# Reading the interface of a minibinder for a MazZ protein

The starting design is a 69-residue, three-helix minibinder that lays its first helix across a dATP/dGTP diphosphohydrolase MazZ domain-containing protein from Pseudoalteromonas.

Target sequence: MILDLLIEQRDFSLKAFGPHPRLKGVHDHLTKELQELKESPEDLSEWADCVLLSLDGAMRAGASPVELNQFLKLENIHKDKDHYRGQWHELRRDLGHLKTCNHLEIWKAWAMVFFKFLIAAIHRNFSIEQVIDAAKQKLQMNKQRDWPDWQTVPENQAIEHVK

Starting design: MDFDEDMDDLDFIELFLDSIVEFAYESIENMTPEEKKEFRKRTAKYFGLDPEDDFTDEELDKWIRQFFQ

In silico complex, binder last:
């Protein structure tokens, strides 16, 4: 159960990134972090960055923490790394599913991104627990960093921490 | 989109991530006025808005388009 993580990430994101409509900004930020993860896939903090941003994207797209936590049902994710074979069939299925979703359920697309990161981590011999614990630790570190005032960052740019 | 190759998981995620922006844009364009109001209520805190404020359809559409800037 990750409800506390979701609430804390939401509250952090509002403080650090502001209330602005940032879904394009979250997408661009996550795309950048994904490239960093590709470069260092052994580093759990890179996985943590990606999963936190995908959860933030889902909540900014309209999911409440309670609703998202119930949808994710992490206990039902299969731990056998061979279970999730046939990736191109999954892509077609998932894209087809998105086109049938209720318009108010845009947030499910971001939740699917989160699931895909967890499955990818399992394929690399990380456990779900390792990834979630890394996300919790990364969130605490992010809370301690200096962030630029979101009011001074252009709305179409990702907000990045100040060293 | 016809993929017969064994794609790395992270490349797979990248393709999916690129697709969801278009999906979100299309979904918002097809919302009814009632759906747009409900969406605004769900997301109001992220835009610094009071969900109980009265507004025109034009103001609502402008607000929603800013969501995806």
């Amino acid at each position: 159960m990750i409800l506390d993580l979701l609430i804390e990430q939401r509250d952090f994101s509002l403080k650090a990134f502001g209330p602005h409509p940032r879904l394009k900004g979250v997408h661009d930020h996550l795309t950048k972090e994904l490239q960093e993860l590709k470069e260092s896939p052994e580093d759990l903090s890179e996985w943590a960055d990606c999963v936190l941003l995908s959860l933030d994207g889902a909540m900014r797209a309209g999911a409440s923490p309670v609703e998202l936590n119930q949808f994710l049902k992490l206990e039902n994710i299969h731990k056998d790394k061979d279970h999730y074979r046939g990736q191109w069939h999954e892509l077609r299925r998932d894209l087809g599913h998105l086109k049938t979703c209720n318009h108010l359920e845009i947030w499910k697309a971001w939740a699917m991104v989160f699931f895909k990161f967890l499955i990818a981590a399992i394929h690399r011999n990380f456990s779900i627990e390792q990834v979630i614990d890394a996300a919790k630790q990364k969130l605490q570190m992010n809370k301690q960093r200096d962030w630029p005032d979101w009011q001074t960052v252009p709305e179409n740019q990702a907000i990045e921490h100040v060293k | 989109m016809d993929f017969d190759e064994d794609m790395d998981d992270l490349d797979f995620i990248e393709l999916f991530l690129d697709s969801i922006v278009e999906f979100a844009y299309e979904s918002i364009e097809n919302m009814t006025p009632e759906e747009k109001k409900e969406f605004r209520k769900r997301t109001a805190k992220y835009f610094g808005l009071d969900p109980e404020d009265d507004f025109t359809d034009e103001e609502l559409d402008k607000w929603i388009r800013q969501f995806f800037q």

On binder helix 1, Leu10, Phe16, Leu17 and Phe23 meet largely hydrophobic target surfaces, while Asp11 and Glu14 form salt bridges with target Lys38. From helices 2 and 3, binder Phe47 and Phe67 gather around target Pro21. All structures and binding effects described here are computed, with no measurement behind them.

## Helix 1 and the surface around target Trp88

The mutant F12L+F16L is predicted to be neutral. Binder Leu12 keeps target Leu91 but releases Gln87 and Trp88, and binder Leu16 retains only target Met112 and Val113 from a broad pocket. Smaller hydrophobic side chains seem tolerable here, but the starting design remains the current lead.

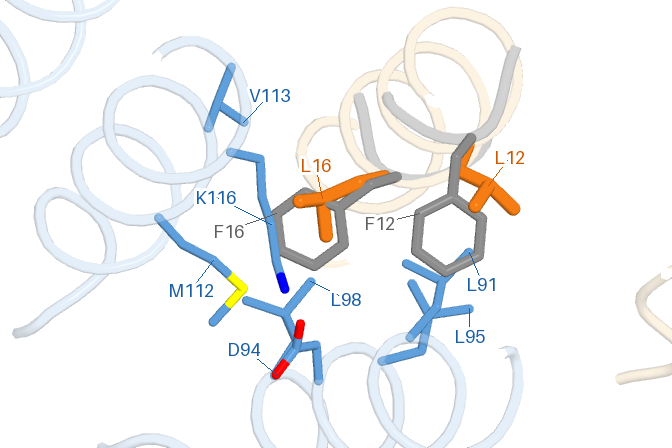
F12L+F16L is shown near target Leu91, Met112 and Val113, with old side chains gray, new ones orange and target residues blue. These views use one predicted model apiece and draw its polar contacts as dashes; the text goes by what most predictions agree on, which may be fewer bonds.

L10I+F12G is also expected to leave affinity about unchanged. Binder Ile10 holds target Leu37 and Lys38 but loses Leu34 and Trp47, while binder Gly12 hardly reaches the surface. New contacts from binder Asp9 and Leu15 to target Gln87 and Trp88, respectively, may compensate.

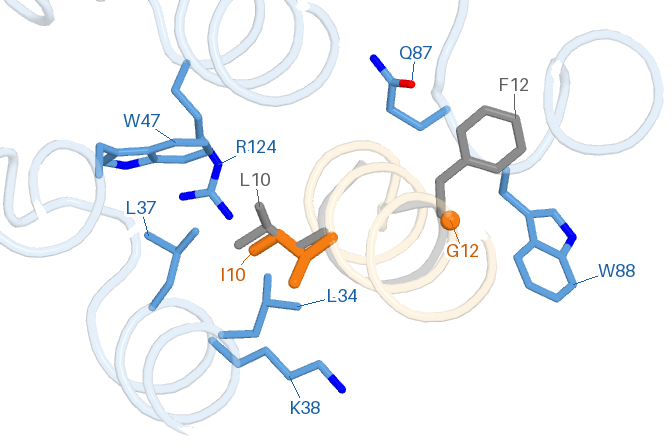
L10I+F12G is shown with target Leu37, Lys38 and Trp88.

For D9F+F12L, the predicted effect is neutral. Binder Phe9 trades a hydrogen bond to target His123 for added packing against Tyr84 and Gln87, perhaps an even exchange. Binder Leu12 again gives up target Trp88.

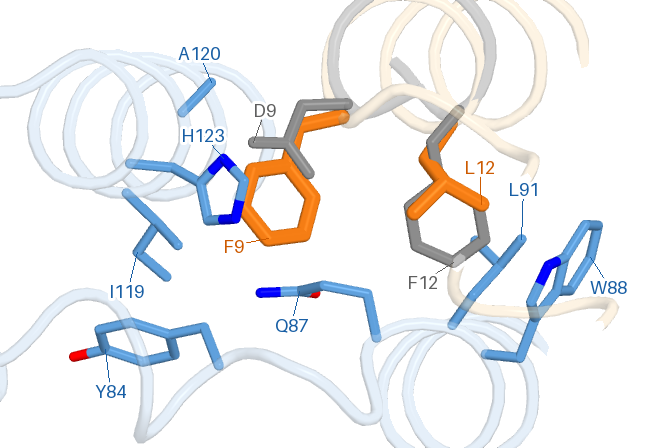
D9F+F12L appears beside target Tyr84, Gln87 and His123.

F12K+V21T is predicted to bind better and becomes the current lead. Binder Lys12 rests on target Trp88, leaving Gln87 and Leu91, and binder Thr21 meets target His27 as valine did. Lysine can lay its carbon chain on a ring while its charge stays in water, and threonine adds polarity without bulk. Either could account for the gain.

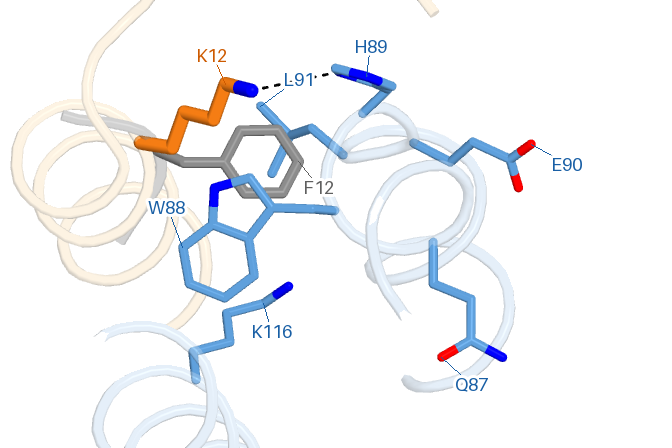
F12K is shown near target Gln87, Trp88 and Leu91.

## Around target Trp110 and the Pro21 loop

A24G+S27P is predicted to bind far worse. Binder Gly24 loses alanine's packing against target Trp110, and binder Pro27 lacks even serine's faint contact with target His103 and Ile106. Glycine loosens helices and proline interrupts their hydrogen bonding, so helix 1 itself may suffer.

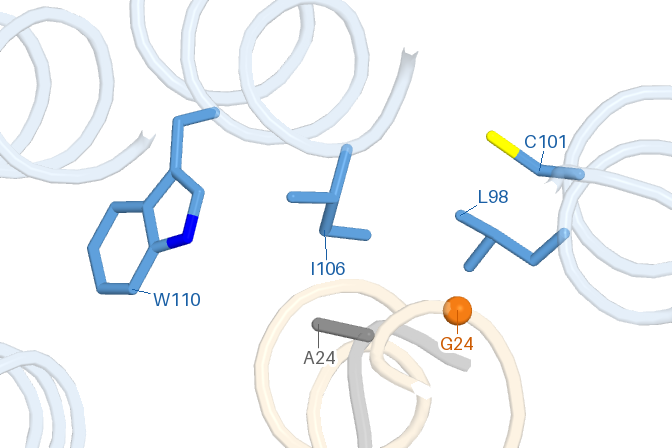
A24G is shown with target Ile106 and Trp110.

The predicted effect of E5H+F67Y is negative. Binder His5 lets go of target His89. Binder Tyr67 leaves target Pro21, although it gains Ile106 and a backbone hydrogen bond to Lys24. The additions apparently do not offset the losses.

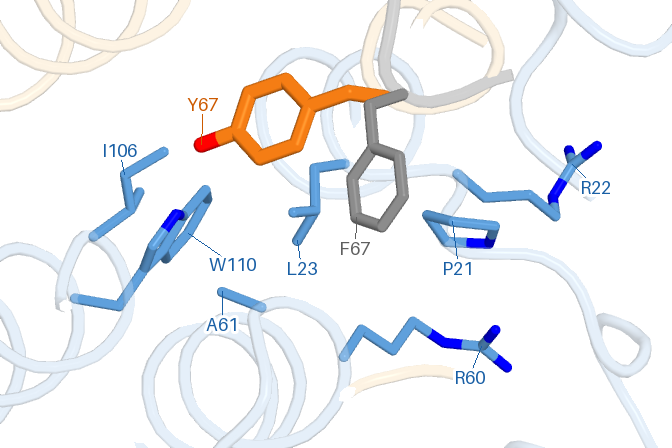
F67Y appears among target Pro21, Leu23 and Ile106.

F3Y+I20A is expected to enhance affinity, and both replacements join the current lead. Binder Tyr3 leaves target Leu91 and only grazes Arg92, while binder Ala20 keeps target Ala109 but loses Trp110 and Val113. Elsewhere, binder Ala24 gains target Ile106, and binder Phe67 gains target Lys24 and Ala61. A small, helix-favoring alanine may let the binder settle differently, though its effect is not isolated.

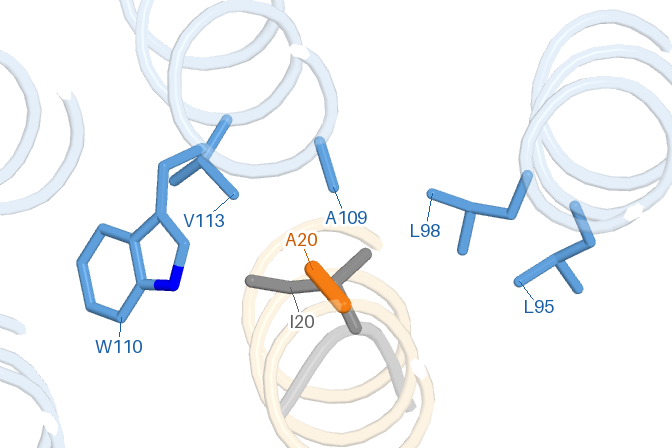
I20A is shown facing target Ala109, Trp110 and Val113.

A20Y+F47E is predicted to be strongly deleterious. Binder Tyr20 adds a hydrogen bond to target Trp110, but binder Glu47 keeps only target Pro19, where phenylalanine also covered Leu14, His20, Pro21 and Arg60. A carboxylate is probably a poor substitute for that broad ring, and tyrosine's bulk may add to the cost.

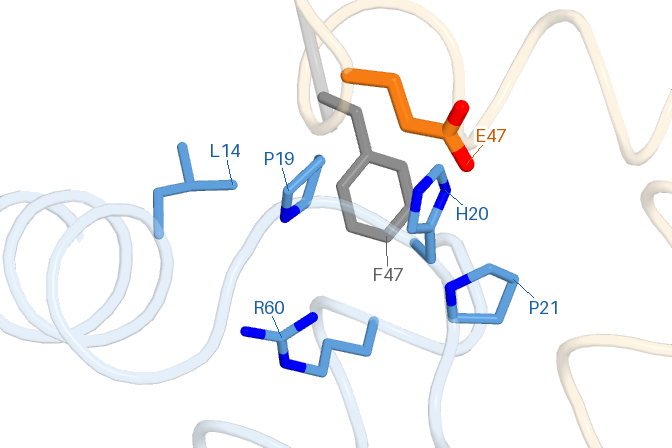
F47E is shown with target Leu14, Pro19 and Pro21.

K12R+F23P is expected to reduce affinity sharply. Binder Arg12 holds target Trp88 but loses Leu91. Binder Pro23 touches only target Lys99, abandoning the patch formed by Leu98, Cys101, Ile106 and Ala109. Proline plausibly costs both hydrophobic packing and helix regularity.

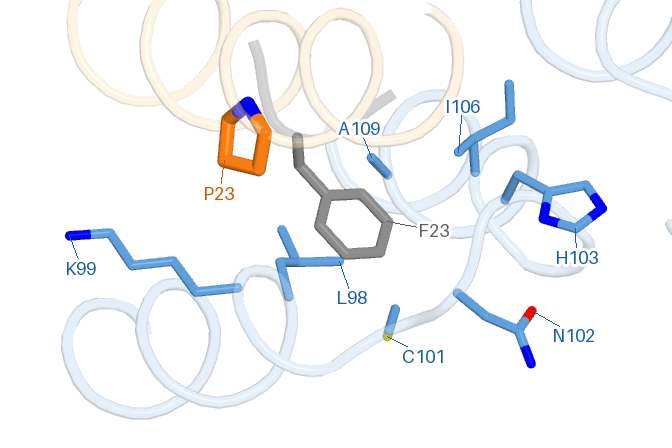
F23P appears near target Leu98, Lys99 and Ile106.

## Along helix 1 and across to helix 3

L10P+S27A is predicted to bind worse. Binder Pro10 retains target Lys38 but loses Leu34, Leu37 and Trp47, whereas binder Ala27 meets target His103 as serine did. That makes position 10 the likelier cause, since proline lacks leucine's reach.

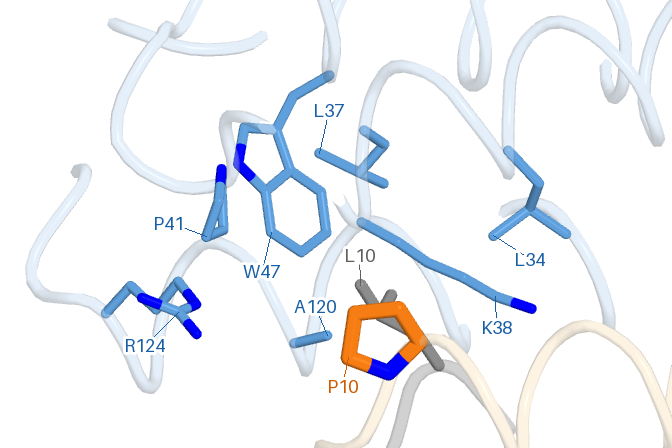
L10P is shown with target Leu34, Leu37, Lys38 and Trp47.

D9H+F16T has a negative predicted effect. Binder His9 preserves the hydrogen bond to target His123 and adds another to the Tyr84 backbone. Binder Thr16, however, loses target Leu91, Asp94, Leu95 and Leu98. Leucine shed these too without a predicted penalty, so threonine's polarity or its branching near the backbone may matter more.

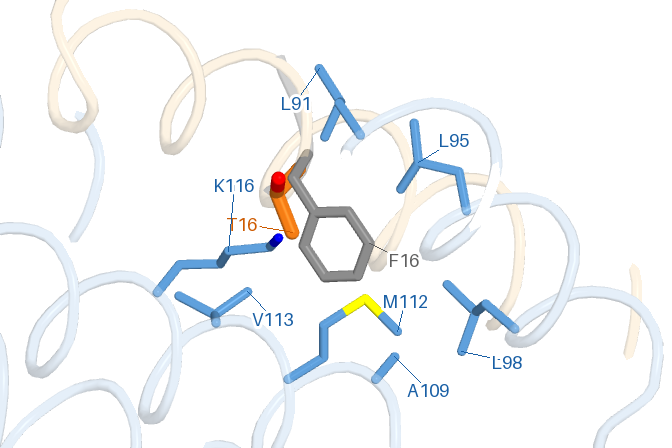
F16T is shown among target Leu91, Met112 and Val113.

The mutant W63F+F67H is predicted to be deleterious. Binder Phe63 no longer reaches target Pro21. Binder His67 keeps that proline and hydrogen-bonds to target His20, but loses Ala61 and the backbone bonds to Leu23 and Lys24. The larger original rings may help seat helix 3.

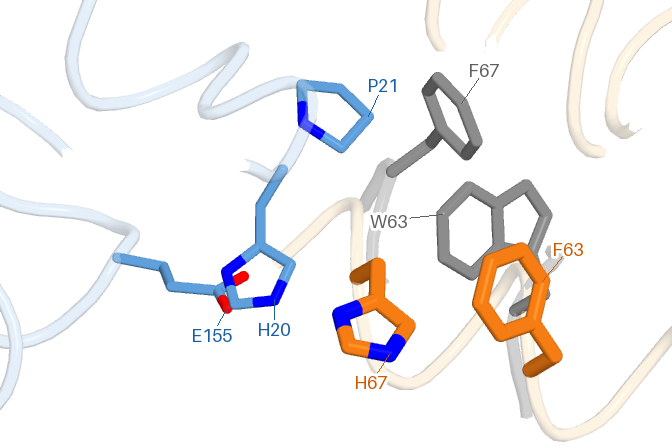
W63F+F67H is shown near target His20 and Pro21, with the old binder overlaid on the new pose.

F16V+A20Y is predicted to bind much worse. Binder Val16 keeps only target Leu91 and Lys116. Binder Tyr20 spreads onto target Leu91, Leu98, Met112 and Val113 and hydrogen-bonds to Asp94, all former partners of binder Phe16. Filling the pocket from the next helical turn appears to be a poor substitute.

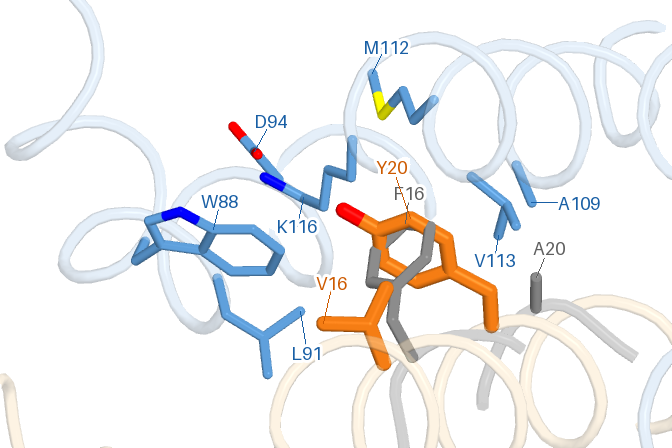
F16V+A20Y appears with target Leu91, Asp94 and Met112.

D18N+F23L is expected to reduce affinity. Binder Asn18 loses aspartate's hydrogen bond to target His27. Leucine at binder position 23 keeps target Leu98 but misses Cys101, Ile106 and Ala109, suggesting that this patch needs breadth as well as hydrophobicity. Either loss could be responsible.

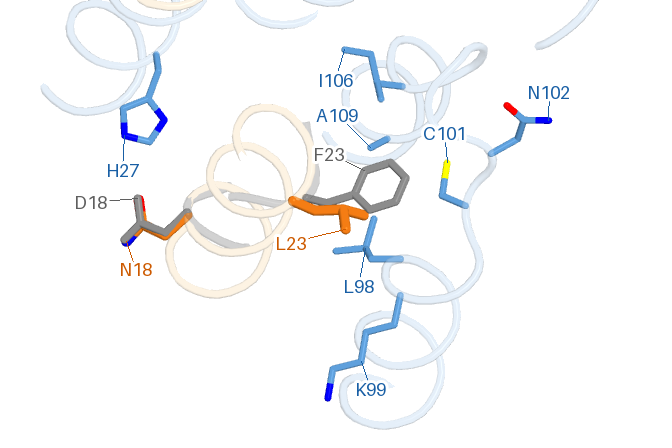
D18N+F23L is shown near target His27, Leu98 and Ile106.

## The contact faces of helices 1 and 2

For Y25I+Y46F, the predicted effect is negative. Binder Ile25 loses a glancing contact with target Leu23 and Lys24, while binder Phe46 keeps tyrosine's partners. Farther away, binder Glu35 loses its hydrogen bond to target His103. The local contacts do not clearly explain this result.

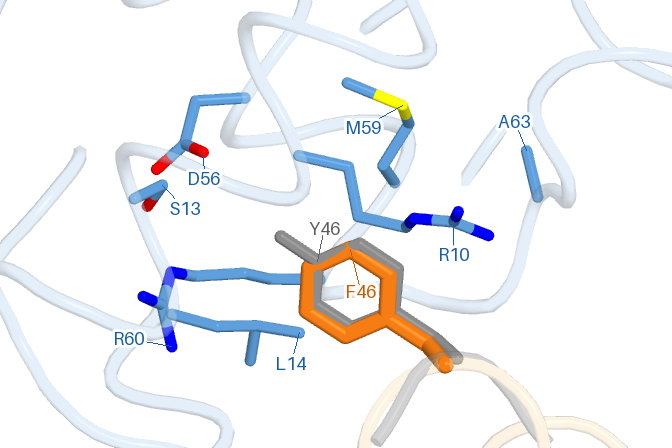
Y46F is shown with target Arg10, Leu14, Met59 and Arg60.

L10K+E38Y is predicted to bind far worse. Binder Lys10 leaves target Leu34, Leu37, Lys38 and Trp47 for His83, while binder position 38 stays peripheral. Binder Glu14 and Phe16 also lose contacts. A positive charge probably fits poorly in a hydrophobic site beside target Lys38.

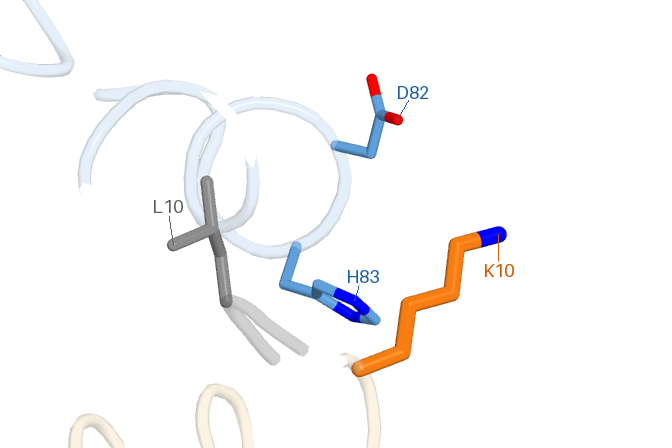
L10K is shown near target Asp82 and His83, with the old binder overlaid on the new pose.

I13V+Y25F is predicted to be beneficial and becomes the current lead. Binder Val13 preserves isoleucine's contacts with target Lys116 and Phe117. Binder Phe25 now lies against target Leu23 and Lys24, which tyrosine only brushed. Removing the hydroxyl may let the ring nestle closer, although valine could also contribute.

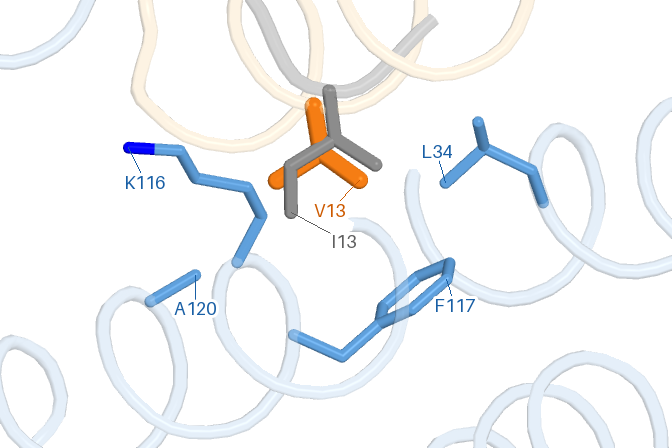
I13V appears beside target Lys116 and Phe117.

F23S+F47Q is expected to reduce affinity. Binder Ser23 hydrogen-bonds to the backbone of target Leu98 but loses Cys101, Ile106 and Ala109, and binder Gln47 keeps only target Pro19 and His20. Polar side chains seem unable to replace the packing these rings supply.

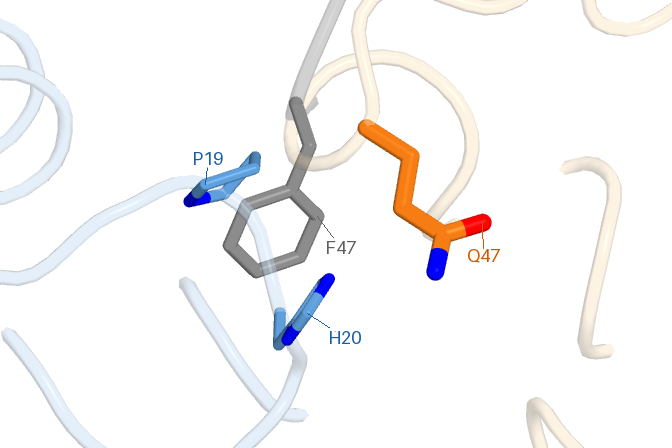
F47Q is shown near target Pro19 and His20, with the old binder overlaid on the new pose.

## The whole interface

The best design carries F3Y+F12K+I13V+I20A+V21T+Y25F. It is predicted to bind far better than the start, with a confidently modelled interface.

Final design: MDYDEDMDDLDKVELFLDSATEFAFESIENMTPEEKKEFRKRTAKYFGLDPEDDFTDEELDKWIRQFFQ

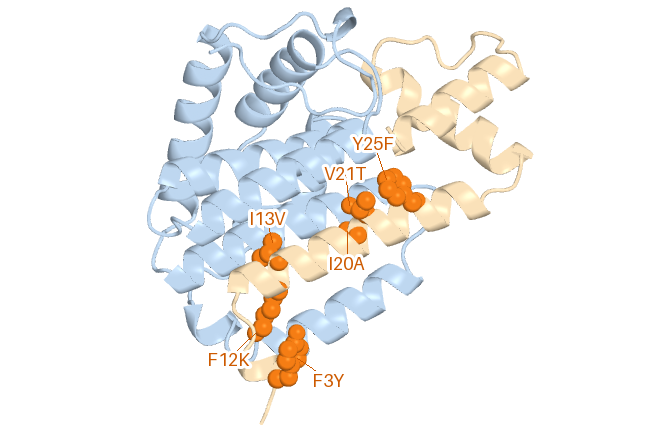
The final complex shows the target in pale blue and the binder in pale orange, with side chains that differ from the start as orange spheres.

Because replacements come in pairs, preferences at single positions remain inferences. The predictions favor an aliphatic residue at binder position 10, beside target Leu37, and phenylalanine or leucine at binder position 16, against target Met112 and Val113. They also favor broad rings: binder Phe23 on target Leu98 and Ile106, and binder Phe47, Trp63 and Phe67 around target Pro21.

Around these anchors, the favored binder has a small Ala20, polar Lys12 and Thr21, and nonpolar Val13 and Phe25. Its Asp11 and Glu14 still pair with target Lys38, though neither is varied. The predictions argue against proline within helix 1, lysine at binder position 10, short branched residues at 16, tyrosine at 20, and smaller or polar substitutes for the rings at 23 and 47.